The target was an anti-sigma factor antagonist from Alphaproteobacteria.

Target sequence: MGFRIEHSAGGVVVRVTDTRLDAAQAIRFKDGLREIVARHGPVIVLDLGAVDFMDSSGLGAILSIRRTLPSTHRLELAALTPNVRRVFRLTHMDTVFTIHDAAPATQPQPCEEAGGPGAARPQRGMQ

Starting minibinder sequence: PDDREYKLRLRGIDLEVFEIGDRAWIFIRERDAKRFFRLLGLKEPERVFAEREGNGIVLVPLRAEDFRERVRRVEQ

Folding the sequences together gives this model.
């Protein structure tokens, strides 16, 4: 189960790198995301832009993570693919999650030739 | 949080249930959906198809108290 954690001006973005969230993935997804949300917050944006299939186990994992978050934390979603977005809309899960069309920018500017020391820049080889 | 997640077997139908606040989301296999609606006295609500390989999952949103009351009536 793969995640990328990126920081943004508004919080953290957690990008799911797998394309399917089904029964085979759901336990590892839930456990991995729980570890991430325990270390980050208060707003965590889950980017599902790579996920093009989700069954009840995947949906249940997302609901379960929401259930276990402290009241000071929020789980928001982003970049839902068409199939996943339809699932959320038809199930009314969009009423309990904030869903963004795209994740917040995590590096709002490309690698900039810096003039100022101490600017928070990634390494020059931004891979 | 007051959220709950549990599985329930009702008259041979497997249900996966999430309760958040006063709402419940019930996940059932599509093959069981008509029987589920009949047992609980529900009209066929909007269905959710979240598969690309024929996994046929129906998700039924209800108020949590309404769901619990309907289940109780079936089990009596």
């Amino acid at each position: 189960m793969g995640f990328r954690i990126e920081h943004s001006a508004g919080g953290v973005v957690v990008r799911v790198t797998d394309t399917r969230l089904d029964a085979a993935q759901a336990i590892r997804f839930k456990d991995g995301l729980r570890e991430i949300v325990a270390r980050h917050g208060p707003v965590i944006v889950l980017d599902l832009g790579a996920v093009d299939f989700m069954d009840s186990s995947g949906l249940g994992a997302i609901l379960s993570i929401r259930r276990t978050l402290p009241s000071t934390h929020r789980l928001e979603l982003a970049a839902l693919t068409p199939n996943v977005r339809r699932v959320f809309r038809l199930t009314h899960m969009d009423t309990v999650f904030t869903i963004h069309d795209a994740a917040p920018a995590t590096q709002p500017q490309p690698c900039e030739e810096a003039g100022g020391p101490g600017a928070a820049r990634p390494q020059r080889g931004m891979q | 949080p007051d959220d709950r997640e549990y599985k329930l077997r009702l008259r041979g139908i497997d249900l996966e249930v999430f309760e958040i606040g006063d709402r419940a989301w019930i996940f059932i296999r599509e093959r069981d959906a008509k029987r589920f609606f009949r047992l609980l006295g529900l009209k066929e609500p909007e269905r959710v198809f979240a598969e690309r390989e024929g996994n046929g999952i129906v998700l039924v949103p209800l108020r949590a108290e309404d769901f619990r009351e309907r289940v109780r009536r079936v089990e009596q």

Every structure and outcome here came from a computer prediction, and none was confirmed by experiment.

## Trial 1: Position 4

The first change was R to V at position 4, in a binder loop where the arginine only grazed the target's R67. It was computed to be unfavorable, and the starting design remained the parent, the design on which the next trial was built. The variant could not be placed reliably on the target, which so faint a contact did not explain.

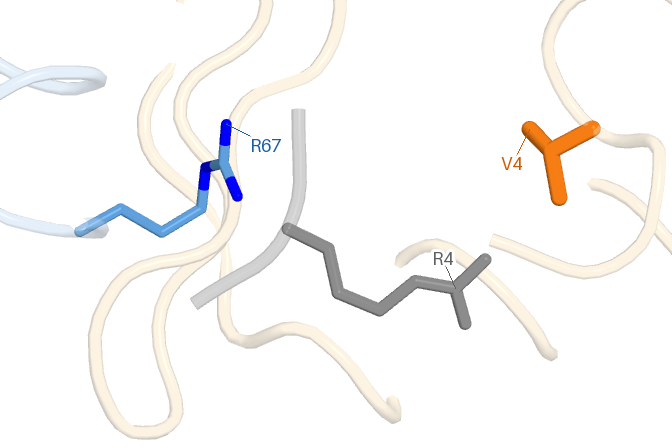
R to V at position 4, overlaid on the parent's pose near target R67, with the old side chain gray, the new one orange and the target blue. Only one of the repeated predictions is pictured each time, with dashes for its possible hydrogen bonds; the description keeps to bonds found in a majority of the models.

## Trial 2: Position 20

On the binder's second strand, I to Y at position 20 replaced a side chain that rested against target R66. The computed effect was unfavorable, so isoleucine stayed. No dependable binding arrangement emerged, perhaps because the tyrosine ring was too bulky for this spot.

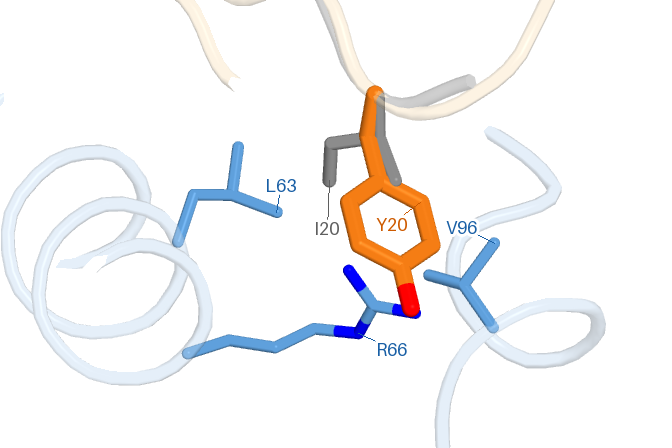
I to Y at position 20, overlaid on the parent's pose beside target L63, R66 and V96.

## Trial 3: Positions 44 and 52

This trial combined E to D at position 44, in a loop, with R to S at position 52, on the fourth strand. Neither original residue touched the target consistently. The pair was computed to be unfavorable and was dropped. The binder's placement became uncertain, and the parent's contacts offered no explanation.

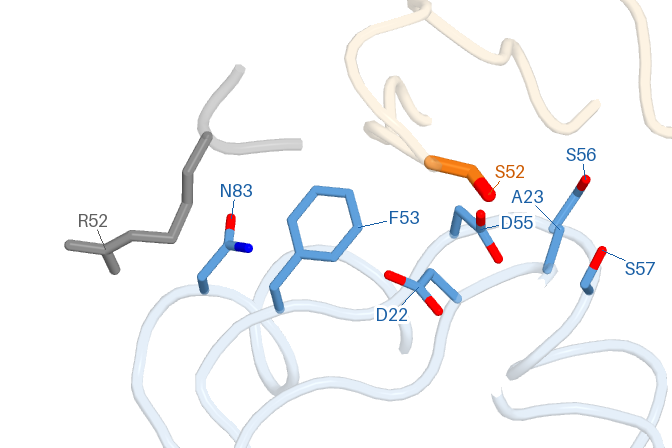
R to S at position 52, overlaid on the parent's pose near target residues including D55, S56 and S57.

## Trial 4: Position 49

The change F to P at position 49 removed a fourth-strand ring that only brushed target V87. It was computed to be favorable, and the variant became the parent.

P49 settled against target R86, which also gained a salt bridge to binder E46. Meanwhile, binder F18 lost touch with target G60, and binder E53 lost its salt bridge to target R20. Proline restricts the backbone and may have held this stretch in a shape suited to R86.

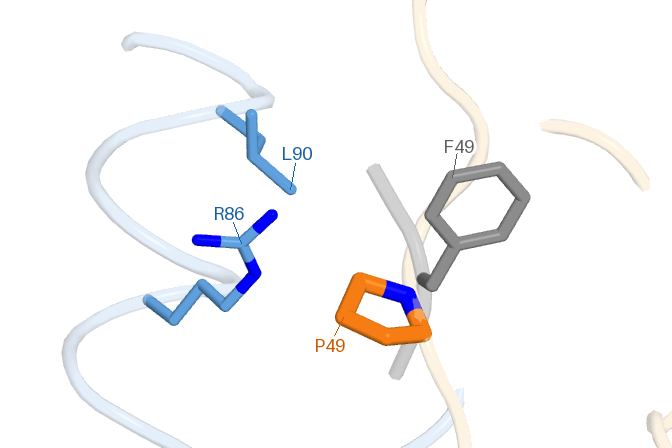
F to P at position 49, with target R86 and L90.

## Trial 5: Position 23

Next came R to W at position 23, on the third strand, where arginine lay against target H92 and hydrogen-bonded to target T95. The prediction was favorable, and tryptophan was carried forward. W23 kept the H92 contact without the hydrogen bond, suggesting that its broad, rigid rings made a better partner for the histidine than a flexible, charged chain.

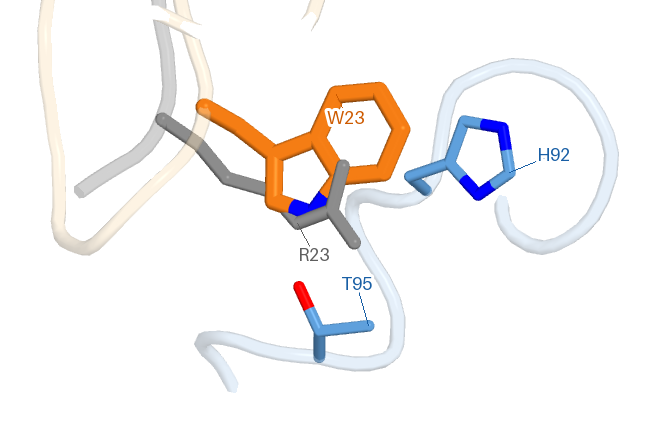
R to W at position 23, with target H92 and T95.

## Trial 6: Position 20

The change I to E at position 20 put a charge where isoleucine now touched target R66 and V96. It was computed to be unfavorable and was not kept.

E20 formed a salt bridge with target R66, but binder D3 lost its own bridge to that arginine, and the V96 contact disappeared. Despite new contacts with target F53 and D55 elsewhere, the binder had apparently given up useful hydrophobic packing just to exchange one salt bridge for another.

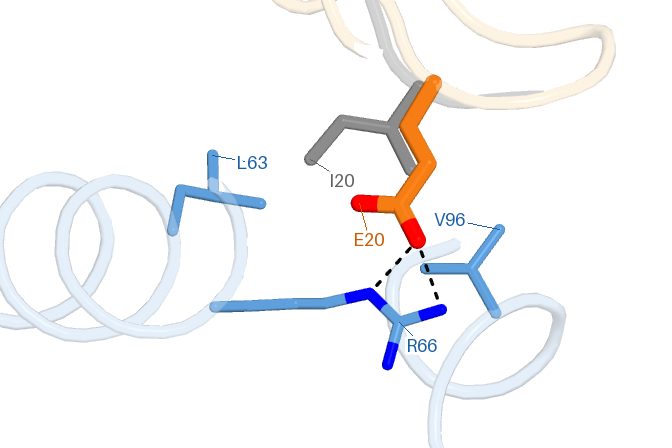
I to E at position 20, with target L63, R66 and V96.

## Trial 7: Position 27

On the third strand, F to D at position 27 replaced a ring lying across target S56, G60 and L63. The computed effect was strongly unfavorable, so the parent stood. D27 made no lasting contact, and binder F18 lost its contact with target S64. A short, charged side chain probably could not cover the helix surface left open by the target's glycine.

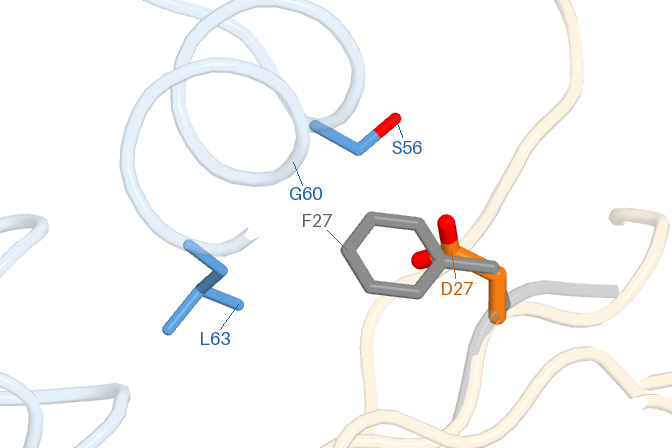
F to D at position 27, with target S56, G60 and L63.

## Trial 8: Positions 18 and 59

Two strand changes came together: F to Y at position 18 and L to P at position 59. The phenylalanine had touched target L63 and S64, and the leucine had touched the target's own L59 and T91. The pair was computed to be roughly neutral and was not adopted.

Y18 added target G60, while P59 lost target T91, and some packing appeared elsewhere. Gains and losses may have canceled, although neither change was tested alone.

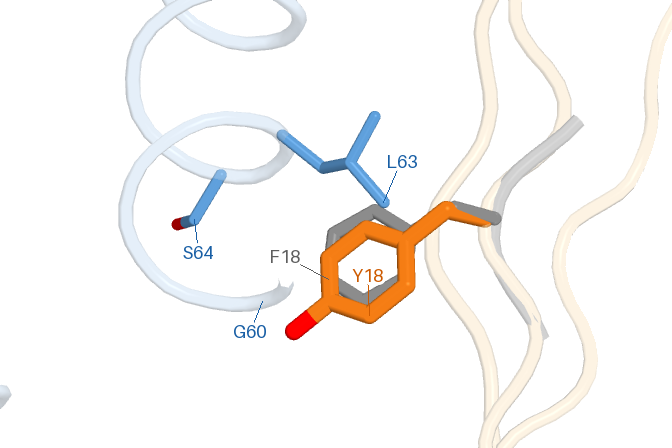
F to Y at position 18, with target G60, L63 and S64.

## Trial 9: Positions 5 and 51

Here E to R at position 5 accompanied E to L at position 51. The binder's loop residue E5 had formed a salt bridge with target R67, while its fourth-strand E51 only skimmed target F53. The prediction showed essentially no difference, and both glutamates stayed.

R5 still leaned on target R67 without the bridge, and L51 found no regular partner. That salt bridge seemed dispensable in this parent.

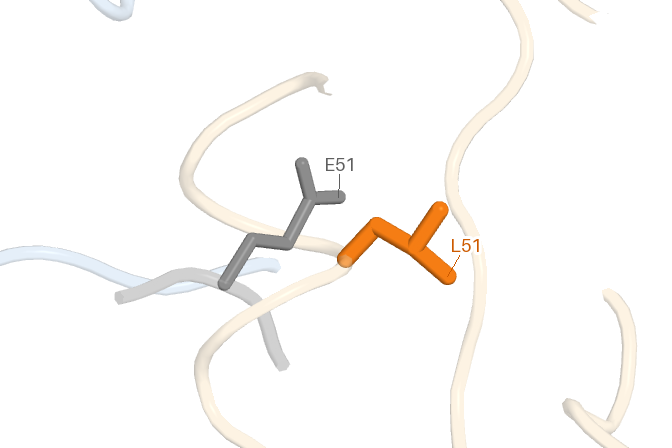
E to L at position 51, with the parent overlaid on the new pose and no target residue near enough to draw.

## Trial 10: Positions 21 and 50

This trial paired G to P at position 21, a loop site with no consistent target contact, and A to G at position 50, a fourth-strand site that grazed target F53. Together they were computed to be favorable, and both entered the parent.

P21 only brushed target V96, G50 still grazed F53, and binder E5 lost its bridge to target R67. These contacts did not account for the gain, though proline may have stiffened the loop.

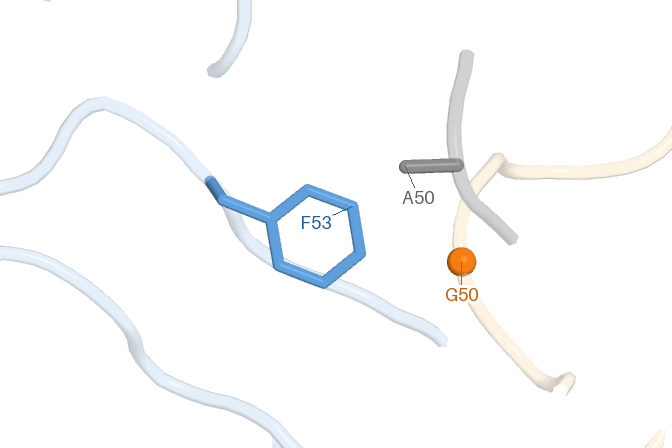
A to G at position 50, with target F53.

## Trial 11: Positions 4 and 50

The changes were R to D at position 4 and G to L at position 50, whose old residues made only glancing contact with target R67 and F53, respectively. The computed result was favorable, giving a new parent.

The binder shifted, and L50 nestled against target S56 and L59, while D4 had no stable partner. Binder D3 switched its salt bridge from target R66 to K30, binder E5 regained target R67, and binder F18 took over target G60 from F27. Binder I57 lost a backbone hydrogen bond to target S56. Leucine plausibly filled empty space, but this trial alone could not divide the credit.

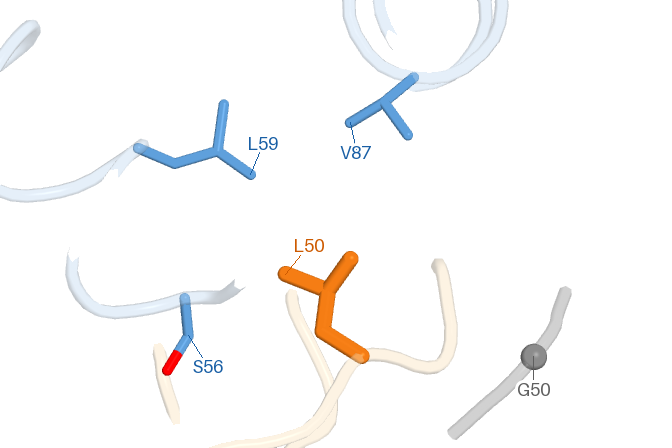
G to L at position 50, with the parent overlaid on the new pose beside target S56, L59 and V87.

## Trial 12: Position 23

With W to Y at position 23, a smaller aromatic replaced a tryptophan that touched target H92 and by now hydrogen-bonded to target T95. This was computed to be highly unfavorable, and tryptophan was retained.

Y23 kept H92 but lost the bond to T95. Binder D4 gained polar contacts with target R34, S64 and R67, while binder E5 lost its salt bridge. Tyrosine probably could not match tryptophan's combination of surface area and hydrogen-bond geometry.

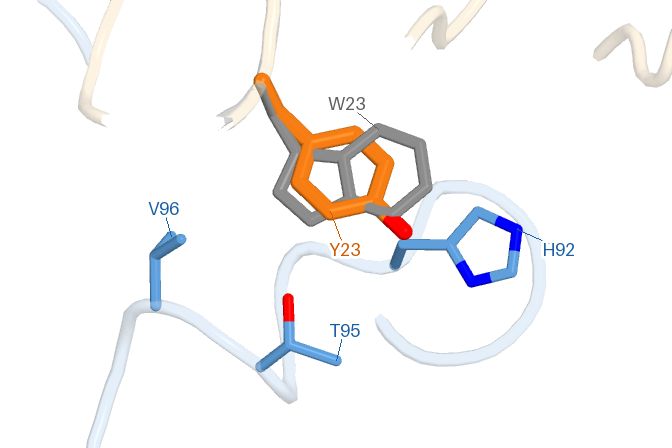
W to Y at position 23, with target H92, T95 and V96.

## Trial 13: Position 50

The change L to G at position 50 removed the side chain resting on target S56 and L59, leaving binder D4 in place. The prediction was sharply unfavorable, so leucine stayed.

G50 merely skimmed target F53. Other binder residues picked up some packing, but contacts with target K30 and R67 were lost. This single reversal showed that leucine mattered in the modelled interface, probably by filling space against the target helix.

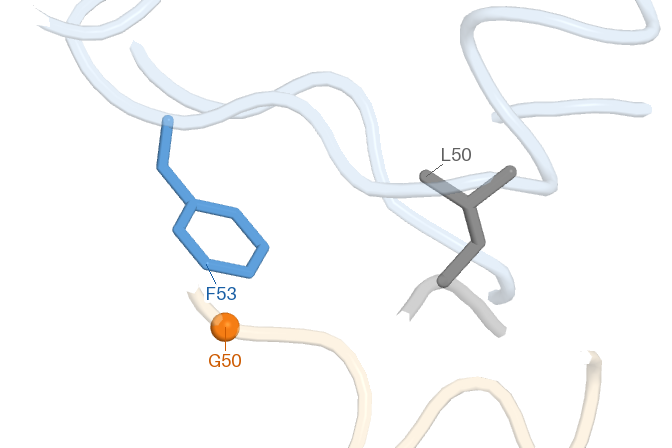
L to G at position 50, with the parent overlaid on the new pose near target F53.

## Trial 14: Positions 25 and 51

This trial joined W to Y at position 25 with E to G at position 51. On the third strand, W25 had touched target L63, M93 and V96 and hydrogen-bonded to the backbone of target T91. E51 had made backbone hydrogen bonds with target S56. The combination was computed to be strongly unfavorable and was discarded.

Y25 touched target L63, T91 and M93 but lost V96 and the hydrogen bond. G51 disengaged, and binder R52 lost its hydrogen bonds to target S56 and S57. Either change could have been responsible.

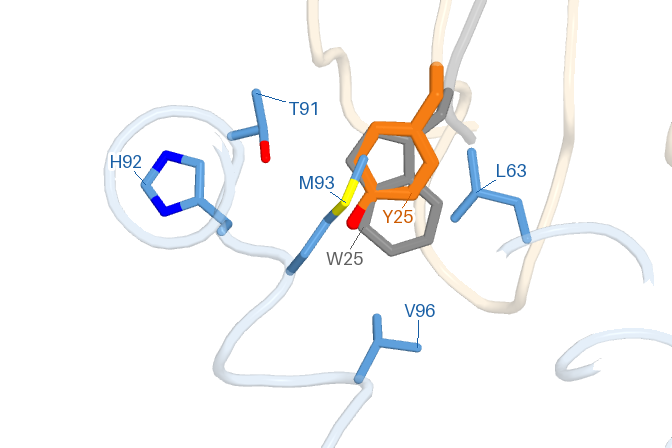
W to Y at position 25, with target L63, T91, H92, M93 and V96.

## Trial 15: Position 51

Then E to G at position 51 was made alone, at the residue whose backbone bonded to target S56. Its computed effect was also strongly unfavorable, leaving the parent unchanged.

G51 only brushed target F53 and D55, binder R52 lost its bond to S56, and binder D3 and E5 lost salt bridges. Glycine's flexibility may have loosened the strand that presented those backbone bonds. Because this change sufficed for a large loss, the cost of tyrosine at position 25 remained unknown.

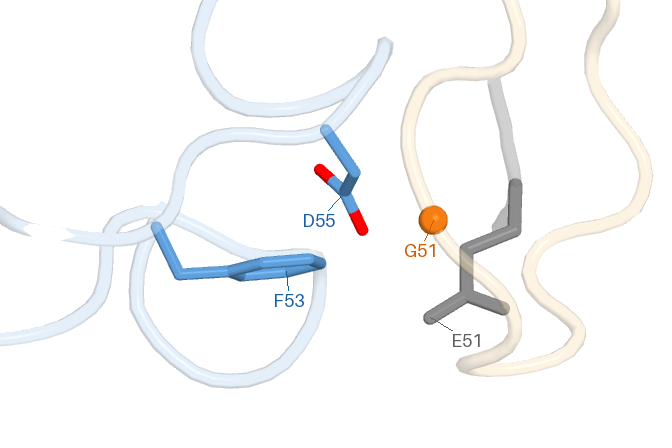
E to G at position 51, with target F53 and D55.

## Trial 16: Positions 52 and 59

The changes R to L at position 52 and L to K at position 59 replaced an arginine hydrogen-bonded to target S56 and S57 and a leucine touching target T91. They were computed to be very unfavorable and were rejected. The variant had no trustworthy placement on the target. Lost hydrogen bonds, a charge at a packing site, or both could have been the cause.

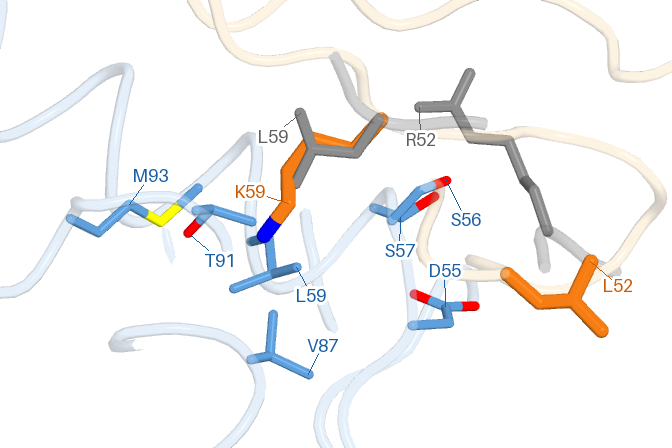
R to L at position 52 and L to K at position 59, overlaid on the parent's pose near target residues including S56, S57 and T91.

## What the predictions favored

The best design came from trial 11, with a confidently predicted interface computed to be far more favorable than the starting one. It carried D4, P21, W23, P49 and L50.

Final sequence: PDDDEYKLRLRGIDLEVFEIPDWAWIFIRERDAKRFFRLLGLKEPERVPLEREGNGIVLVPLRAEDFRERVRRVEQ

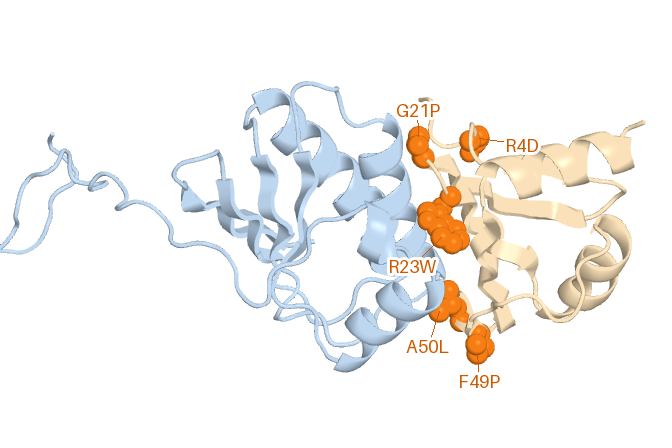
The final complex, with the target pale blue, the binder pale orange and side chains that differ from the start as orange spheres.

The predictions favored hydrophobic strands laid against the target's helices. Binder F18, F27 and L50 covered the target stretch from S56 to S64, with single changes supporting a ring at 27 and leucine at 50. Isoleucine suited position 20, beside target R66 and V96. Around target T91 to V96, binder W23 and W25 combined broad packing with hydrogen bonds, though only position 23 was tested alone. Proline was preferred to phenylalanine at 49.

Polar contacts completed the modelled interface. The binder's E51 backbone bonded to target S56 and its R52 to target S56 and S57, while its acidic D3 and E5 faced target K30, R34 and R67. Added contacts did not guarantee a gain, and the predictions argued against valine at 4, tyrosine at 20 or 23, acidic side chains at 20 or 27, and glycine in place of L50 or E51.